The starting design was a 68-residue minibinder with four helices, set against a Fur family transcriptional regulator from Planctomycetia. No experiments were involved: all structures and binding effects were computational predictions.

Target sequence: MNDVNPAVIKDLLRQSGLRATPARIATLSLMSHSSKPLSHSEVAVELQSLGVDKATVYRNLNDLVSVNLLRRAELGDHVWRFEFVHTGGQECSPHPHFVCIDCGTVSCIHENYVQDARLILDNDIGTVTEVLFRGHCNNC

Starting binder: LYYNMSKEERKRKKRVFRYYKRLPGSEKEIRQALIELDPKIKKYSEKEFDQFFNELIRDVMDEDYGNQ

Predicted complex (target, then binder):
């Protein structure tokens, strides 16, 4: 993404109140270029060559979520994942996801695609906190 | 490895992780403290410890994020 170069990453960190340490810059940069939510272990593998240990990855992910630069996702498989909060800012509500049951690919879906169904459920049943679709992706 | 342990054993290991995770570069200290708590961990291969440690961190996340 051209809007997430290193200077932008540093600015986002400083504006959030976090020091722009090399480990935080690397973590946020990785997440900003990922097309899918990543688990802690996936982030740790990617950052291993930079000498960032697993406890530091854990701490950075938590800190970045706490300042709304990342958000957590739980996708029904009991694995916590993290994804970059893009400047679009539509993440006011639970974010819909699609999971391919064949390859495991996870895609973010714009909330507008599920808005009508959520309005009906909220009026009749209760508050929707997550929306998850499971199916077969176009590459499968 | 980790999930074969009892709930009480896991709780003690999570406490070790939570104590040391605030320190920069603390993974070695965490591993040593875990070995002192449970000497069987000293016999883990690097692969086994990596899997164990990932599972421990996952359990900490499950607890901190308030579900399960």
């Amino acid at each position: 993404m051209n809007d997430v170069n290193p200077a932008v990453i540093k600015d986002l960190l400083r504006q959030s109140g976090l020091r722009a340490t090399p480990a935080r810059i690397a973590t946020l940069s990785l997440m900003s270029h990922s097309s899918k939510p990543l688990s802690h272990s996936e982030v740790a593998v990617e950052l291993q060559s930079l000498g960032v240990d697993k406890a530091t990855v854990y701490r950075n992910l938590n800190d970045l979520v706490s300042v709304n630069l990342l958000r957590r996702a739980e996708l029904g498989d009991h694995v916590w994942r993290f994804e970059f909060v893009h400047t679009g800012g539509q993440e006011c509500s639970p974010h819909p996801h699609f999971v391919c049951i064949d390859c495991g690919t996870v895609s973010c879906i714009h909330e507008n695609y599920v808005q009508d169904a959520r309005l009906i459920l909220d009026n009749d049943i209760g508050t929707v906190t997550e929306v998850l679709f499971r199916g077969h992706c176009n590459n499968c | 490895l980790y999930y074969n342990m009892s709930k009480e054993e896991r709780k003690r290991k999570k406490r070790v992780f939570r104590y040391y995770k605030r320190l920069p570069g603390s993974e070695k200290e965490i591993r040593q403290a875990l070995i002192e708590l449970d000497p069987k961990i000293k016999k883990y291969s690097e692969k086994e410890f990596d899997q164990f440690f990932n599972e421990l961190i996952r359990d900490v996340m499950d607890e901190d994020y308030g579900n399960q």

The binder's helix 4 made most of the contacts. Its Asp50, Phe53, Asn54 and Ile57 gathered around target Lys54, while Met61 and Tyr65 lay against a largely aromatic surface including target His40, Tyr58, Trp80 and Phe82. From helix 1, Phe17 and Lys21 also met target Tyr58, and Glu27 of helix 2 sat beside target Asp53.

## Mutant 1: E27Y+D50N+R58N

Binder Glu27 hydrogen-bonded to the backbone of target Lys54, Asp50 formed a salt bridge with that lysine, and Arg58 bonded to the target's His78 backbone. With all three replaced, predicted affinity decreased, and the starting design remained the parent sequence. The complex could not be modelled reliably. Removing several polar anchors at once may have been the cause.

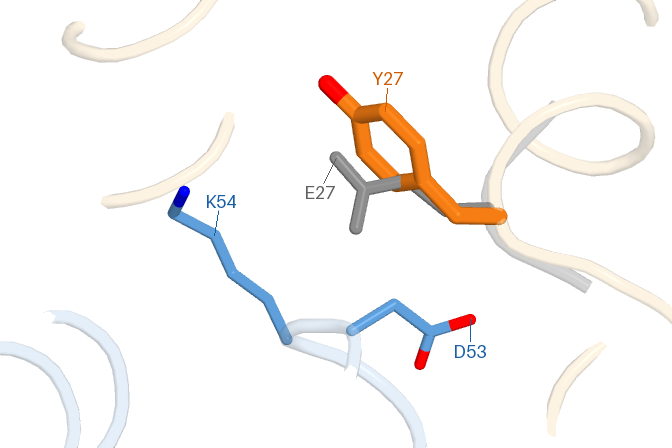
E27Y laid onto the earlier pose near target Asp53 and Lys54, with the old side chain gray, the new one orange and target residues blue. Each close-up shows one of several predicted models, with close polar atoms joined by dashes; the discussion ignores those that don't recur across predictions.

## Mutant 2: K21V

Lys21, in binder helix 1, rested against target Tyr58 and made a backbone hydrogen bond to Arg59. Valine was computed to be favorable, and this mutant became the parent sequence. Val21 kept both interactions and added packing against target Ala55 and Arg59, though binder Phe17, Ser26 and Met61 each gave up a contact. A compact, neutral side chain probably fitted better than a positive one beside the arginine.

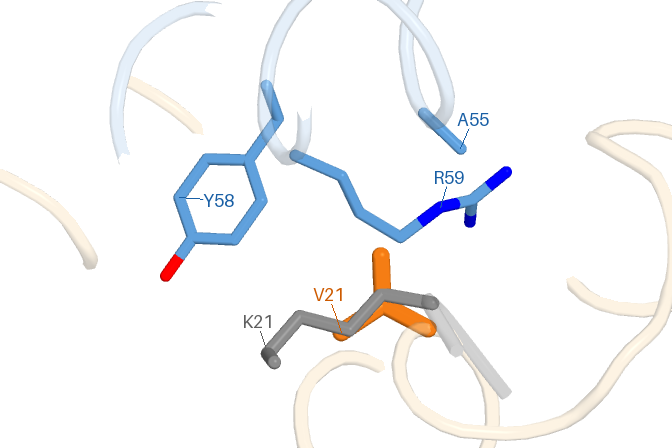
K21V with target Ala55, Tyr58 and Arg59.

## Mutant 3: N54D+I57F+D62E

In binder helix 4, Asn54 touched target Lys54, Ile57 lay against His40 and Lys54, and Asp62 grazed His78 and Trp80. The mutant scored far below the parent sequence. No dependable binding arrangement emerged. Phenylalanine may have been too bulky for position 57, but it was never tested alone.

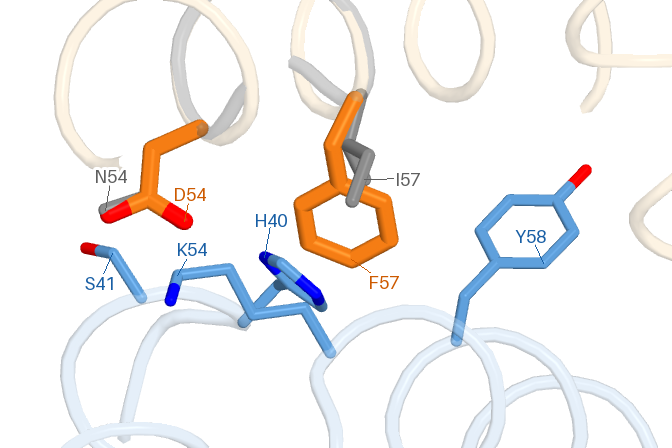
N54D+I57F laid onto the earlier pose, with target His40, Ser41, Lys54 and Tyr58.

## Mutant 4: S26H+I57M+Y65R

Binder Ser26 only brushed target Asp53, and Ile57 met His40 and Lys54. Tyr65 hydrogen-bonded to target Asn62 and nestled against Arg72, Trp80 and Phe82. By the model, this mutant was much less likely to bind, and its placement was uncertain. Losing the tyrosine ring, and putting a positive charge near target Arg72, could both have contributed.

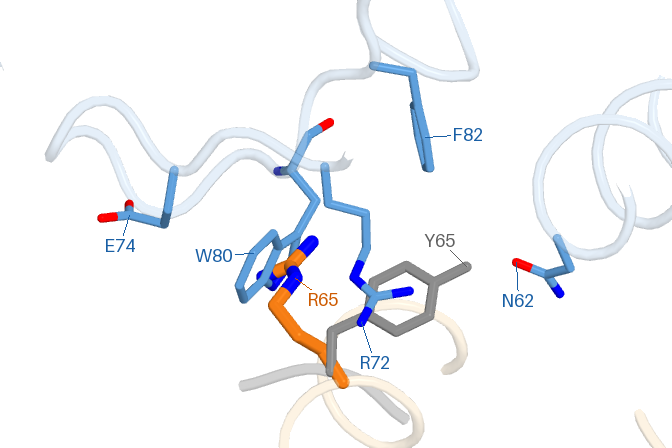
Y65R laid onto the earlier pose, with target Asn62, Arg72, Glu74, Trp80 and Phe82.

## Mutant 5: G66A

Gly66, in binder helix 4, made glancing contact with target Trp80. Predicted affinity was essentially unchanged, so the parent sequence stayed. Ala66 had no lasting contact with the target, although binder Gln68 gained a hydrogen bond to Arg72. Alanine generally suits a helix better than glycine, but no benefit showed here.

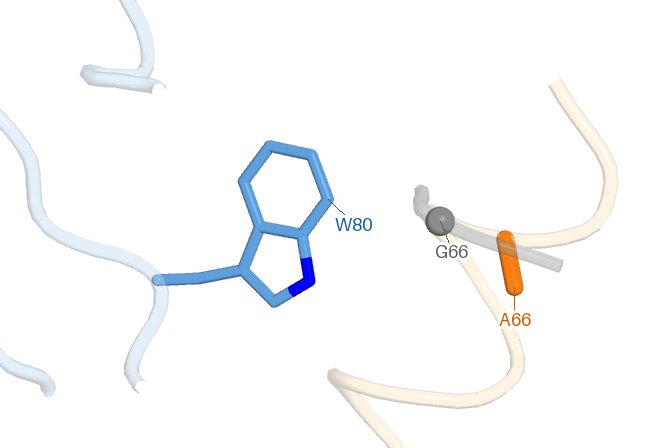
G66A beside target Trp80.

## Mutant 6: G25A

Gly25, in the loop after binder helix 1, lay just within reach of target Arg59. Alanine was computed to be unfavorable. The binder settled in a different orientation, with Ala25 making no consistent target contact. The methyl group may have altered the loop's preferred shape, though the contacts alone did not explain the shift.

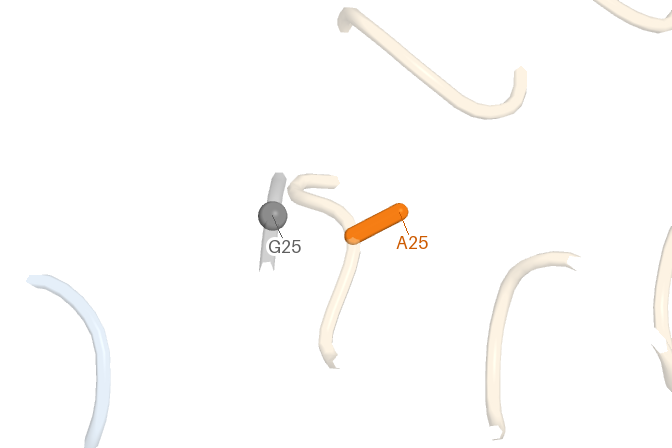
G25A with the old binder laid onto the new pose, and no target residue near enough to draw.

## Mutant 7: V21L+E27L+I57L

Binder Val21 touched target Ala55, Tyr58 and Arg59, Glu27 hydrogen-bonded to Asp53 and the Lys54 backbone, and Ile57 met His40 and Lys54. Three leucines were predicted to diminish binding sharply. The model could not place the binder with confidence. Leucine lacks both glutamate's polar tip and the beta branch of valine and isoleucine, and any of these losses might have mattered.

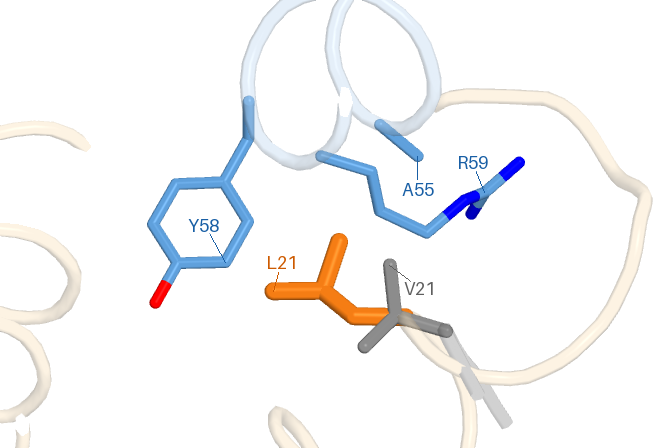
V21L with target Ala55, Tyr58 and Arg59.

## Mutant 8: I30Y+F53R+Y65K

Ile30 of binder helix 2 skimmed target Ala55, Phe53 leaned on Lys54, and Tyr65 sat among Asn62, Arg72, Trp80 and Phe82. Predicted affinity decreased steeply, and no reliable complex was found. Two aromatic rings had become positive side chains near target Lys54 and Arg72, which plausibly traded packing for repulsion.

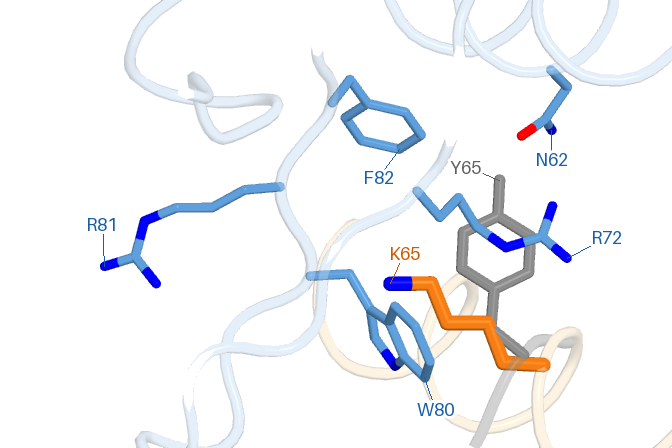
Y65K laid onto the earlier pose, with target Asn62, Arg72, Trp80, Arg81 and Phe82.

## Mutant 9: Q51E+N54T+G66A

Along binder helix 4, Gln51 had no regular target contact, Asn54 lay against target Lys54, and Gly66 grazed Trp80. The combination scored above the parent sequence and replaced it, joining Val21. Thr54 only brushed target Ser41 and Lys54, and Glu51 and Ala66 stayed clear. Elsewhere, binder Ile57 gained packing against Tyr58, and Gln68 against Arg72. The benefit may therefore have come from a better-seated helix. G66A alone had been neutral, but the individual contributions were unresolved.

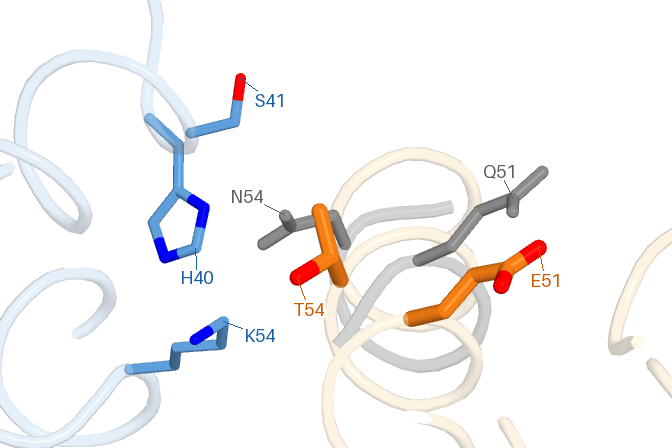
N54T+Q51E with target His40, Ser41 and Lys54.

## Mutant 10: D50E+R58A+M61I

Binder Asp50 paired with target Lys54, Arg58 lightly touched His78 and Val79, and Met61 reached His40, Tyr58 and Phe82. Together these changes were computed to be unfavorable. Glu50 preserved the salt bridge, Ala58 fell out of contact, and Ile61 met Trp80 instead of Phe82. Flexible methionine may have filled this aromatic recess better, although the other changes could share responsibility.

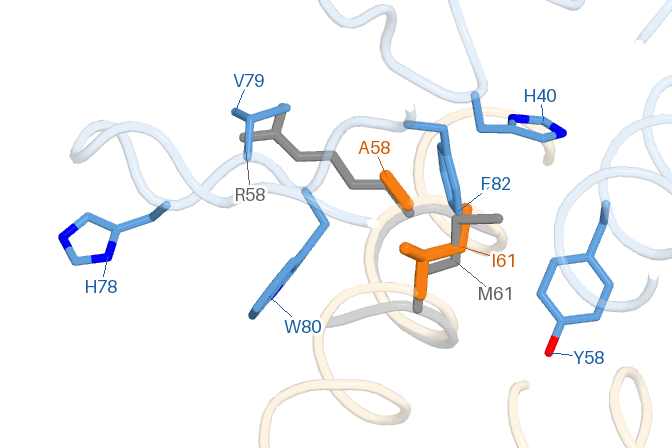
M61I+R58A with target His40, Tyr58, His78, Val79, Trp80 and Phe82.

## Mutant 11: E27R+I30L+Y65S

Binder Glu27 bonded to the Lys54 backbone of the target while sitting close to the like-charged Asp53. Ile30 skimmed Ala55, and Tyr65 met Asn62, Arg72, Trp80 and Phe82. The mutant scored well below the parent sequence, with no trustworthy structure for the complex. Any attraction between Arg27 and target Asp53 was apparently insufficient, perhaps because serine also left the tyrosine's site largely empty.

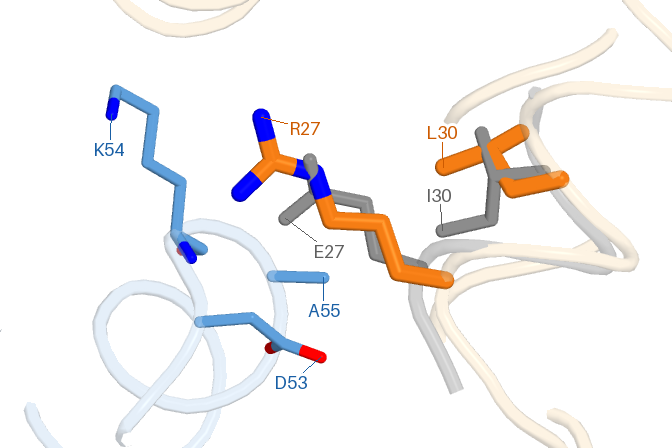
E27R+I30L laid onto the earlier pose, with target Asp53, Lys54 and Ala55.

## Mutant 12: G25A+S26T+K40E

Binder loop residues Gly25 and Ser26 brushed target Arg59 and Asp53, respectively, while Lys40 in helix 3 had no persistent target contact. Predicted affinity increased, and all three changes entered the parent sequence. Ala25 made a backbone hydrogen bond to target Arg59, and neighboring Pro24 settled against that arginine, while Gln68 lost its packing with Arg72. Thr26 still only grazed Asp53, and Glu40 stayed clear. Since G25A alone had been unfavorable, the loop's improved fit probably depended on the accompanying or earlier changes.

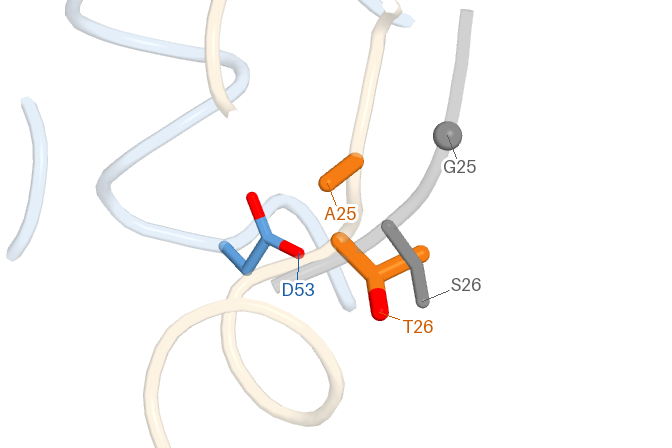
G25A+S26T near target Asp53.

## Mutant 13: F17Y

Phe17, in binder helix 1, rested against target Tyr58. Adding a hydroxyl was predicted to diminish binding greatly. The binder adopted another orientation, in which Tyr17 had no sustained target contact. The original site may have offered neither room nor a hydrogen-bond partner for the extra oxygen.

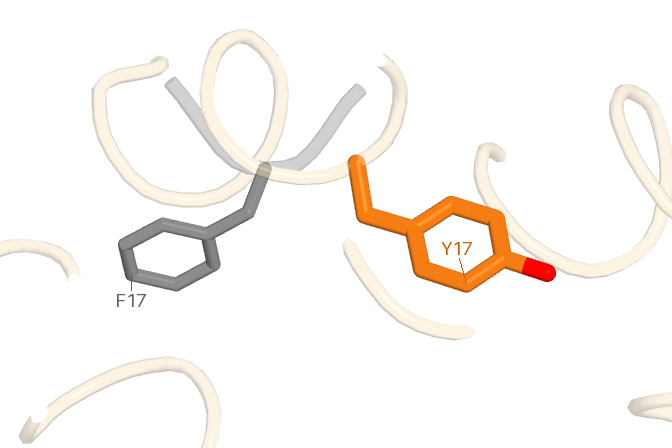
F17Y with the old binder laid onto the new pose, and no target residue near enough to draw.

## Mutant 14: Y65K

Binder Tyr65 hydrogen-bonded to target Asn62 and lay against Arg72, Trp80 and Phe82. Lysine made the binder far less likely to bind, by the model. Lys65 kept contact with Trp80 and found a salt bridge with target Glu74, but lost the other partners, and binder Gln68 lost its bond to Arg72. An exposed ion pair seemed a poor substitute for the ring and hydroxyl, consistent with the earlier mutants carrying arginine, lysine or serine here.

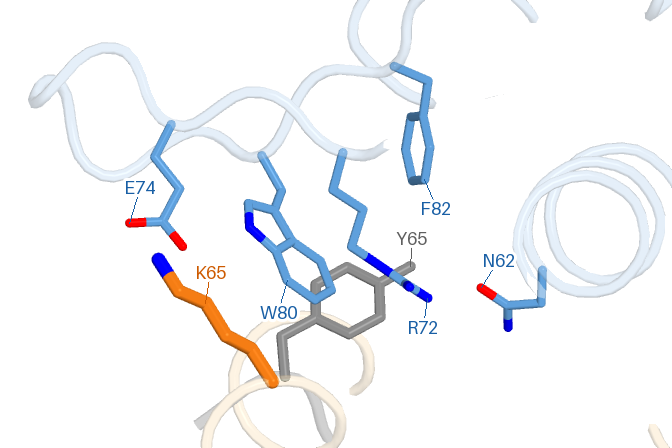
Y65K with target Asn62, Arg72, Glu74, Trp80 and Phe82.

## Mutant 15: E27F

Binder Glu27 sat against the like-charged target Asp53, bonding to it through the backbone and also to the backbone of Lys54. Phenylalanine was computed to be strongly unfavorable. Phe27 kept the bond to Asp53 and touched Lys54, but no longer hydrogen-bonded to it. Binder Pro24 and Ile57 lost packing with Arg59 and Lys54, respectively, while Leu23 and Asp62 gained bonds to Arg59 and Trp80. Glutamate's hydrogen bond and fit probably outweighed its charge repulsion.

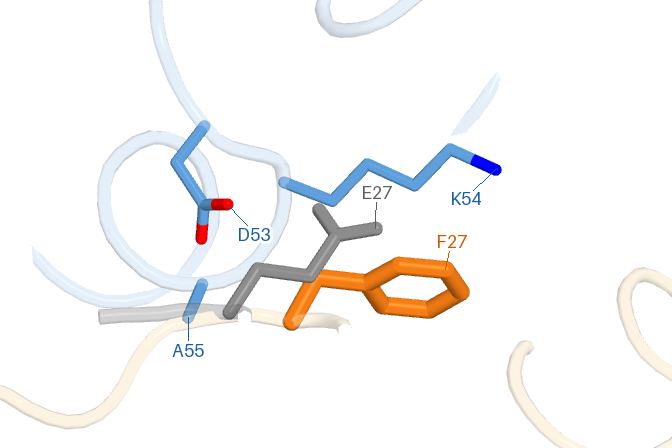
E27F with target Asp53, Lys54 and Ala55.

## Mutant 16: V21I

Binder Val21 lay against target Tyr58 and Arg59, with a backbone hydrogen bond to the latter. Isoleucine scored about level with the parent sequence, so valine was retained. Ile21 kept those interactions and reached target Ala55, while binder Ile57 lost contact with Lys54. The site appeared to accept either beta-branched side chain.

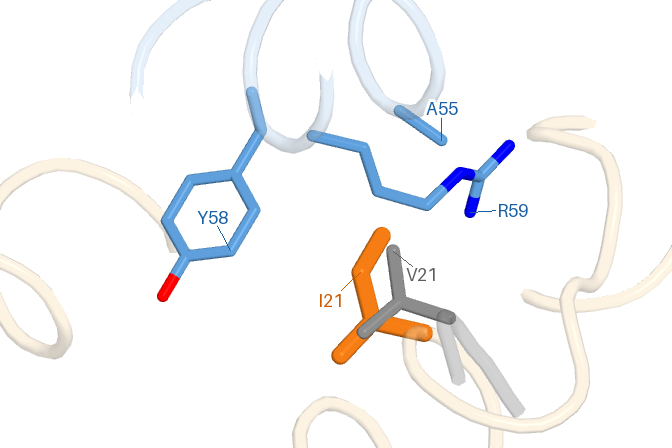
V21I with target Ala55, Tyr58 and Arg59.

## Mutant 17: I30K+D50E+Q68L

Binder Ile30 skimmed target Ala55, Asp50 paired with Lys54, and the terminal Gln68 hydrogen-bonded to Arg72. Predicted affinity decreased greatly. Lys30 formed a salt bridge with target Asp53, Glu50 kept its own with Lys54, and Leu68 merely grazed Arg72. Binder Lys30, Phe17 and Phe53 all pressed against Ala55, but Val21 and Pro24 lost their packing with Arg59, and Ala25 its hydrogen bond. Weakening that hold on the arginine may have cost more than the new contacts returned.

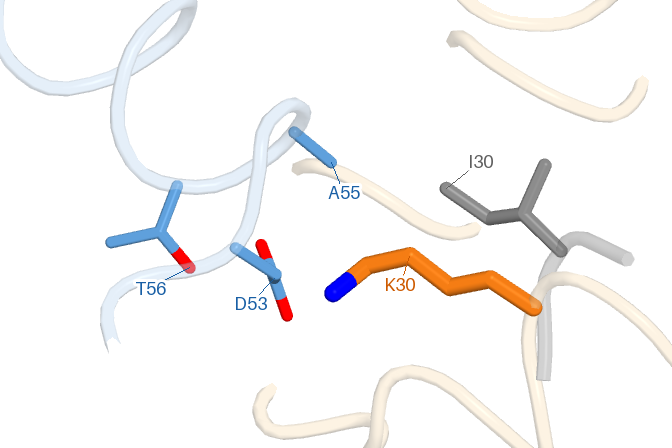
I30K with target Asp53, Ala55 and Thr56.

## Mutant 18: V21K+T26S+E51Q

These changes restored starting residues in the binder. Val21 had met target Tyr58 and Arg59, Thr26 had brushed Asp53, and Glu51 had stayed clear of the target. The mutant scored far below the parent sequence, and its binding arrangement was unresolved. Returning lysine beside target Arg59 was a likely contributor, given mutant 2, though the other reversions may also have mattered.

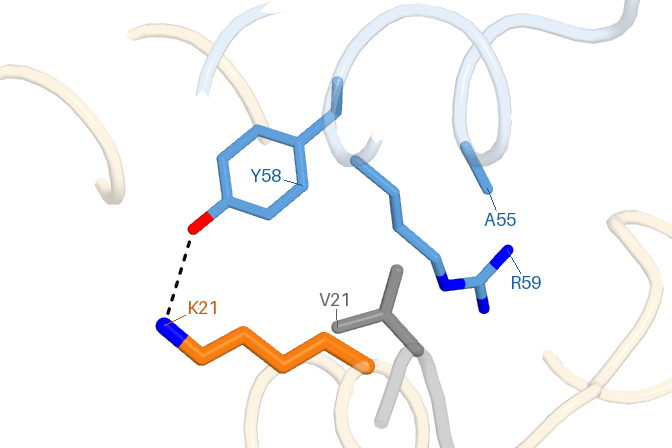
V21K with target Ala55, Tyr58 and Arg59.

## The final design and the target's preferences

The best design was mutant 12, carrying K21V+G25A+S26T+K40E+Q51E+N54T+G66A. Its predicted binding was far better than that of the start, and its interface was modelled with confidence.

Final binder: LYYNMSKEERKRKKRVFRYYVRLPATEKEIRQALIELDPEIKKYSEKEFDEFFTELIRDVMDEDYANQ

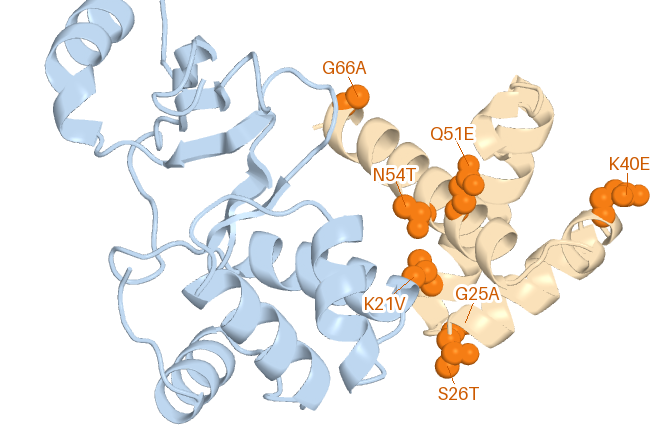
The whole final complex, with the target pale blue, the binder pale orange and side chains differing from the start as orange spheres.

The predictions favored a nonpolar cover for target Tyr58, supplied by binder Phe17, Val21, Ile57, Val60 and Met61, with Ile57 and Met61 also reaching His40. Position 17 preferred phenylalanine to tyrosine, and position 21 preferred valine or isoleucine to lysine. Target Arg59 was best held by packing from Val21 and Pro24 and backbone bonds from Val21 and Ala25, though that alanine appeared favorable only in combination.

Around target Lys54, the favored arrangement had Glu27 bonding to the backbone, Asp50 pairing with the charge, and Phe53 and Ile57 alongside. At the other end, position 65 favored tyrosine, whose ring met target Arg72, Trp80 and Phe82 and whose hydroxyl could bond to Asn62, with Gln68 adding a bond to Arg72.

The predictions argued against adding a hydroxyl at position 17, replacing Glu27 with a bulky hydrophobe just to relieve repulsion, or gaining a salt bridge at the expense of Tyr65's packing or the hold on target Arg59.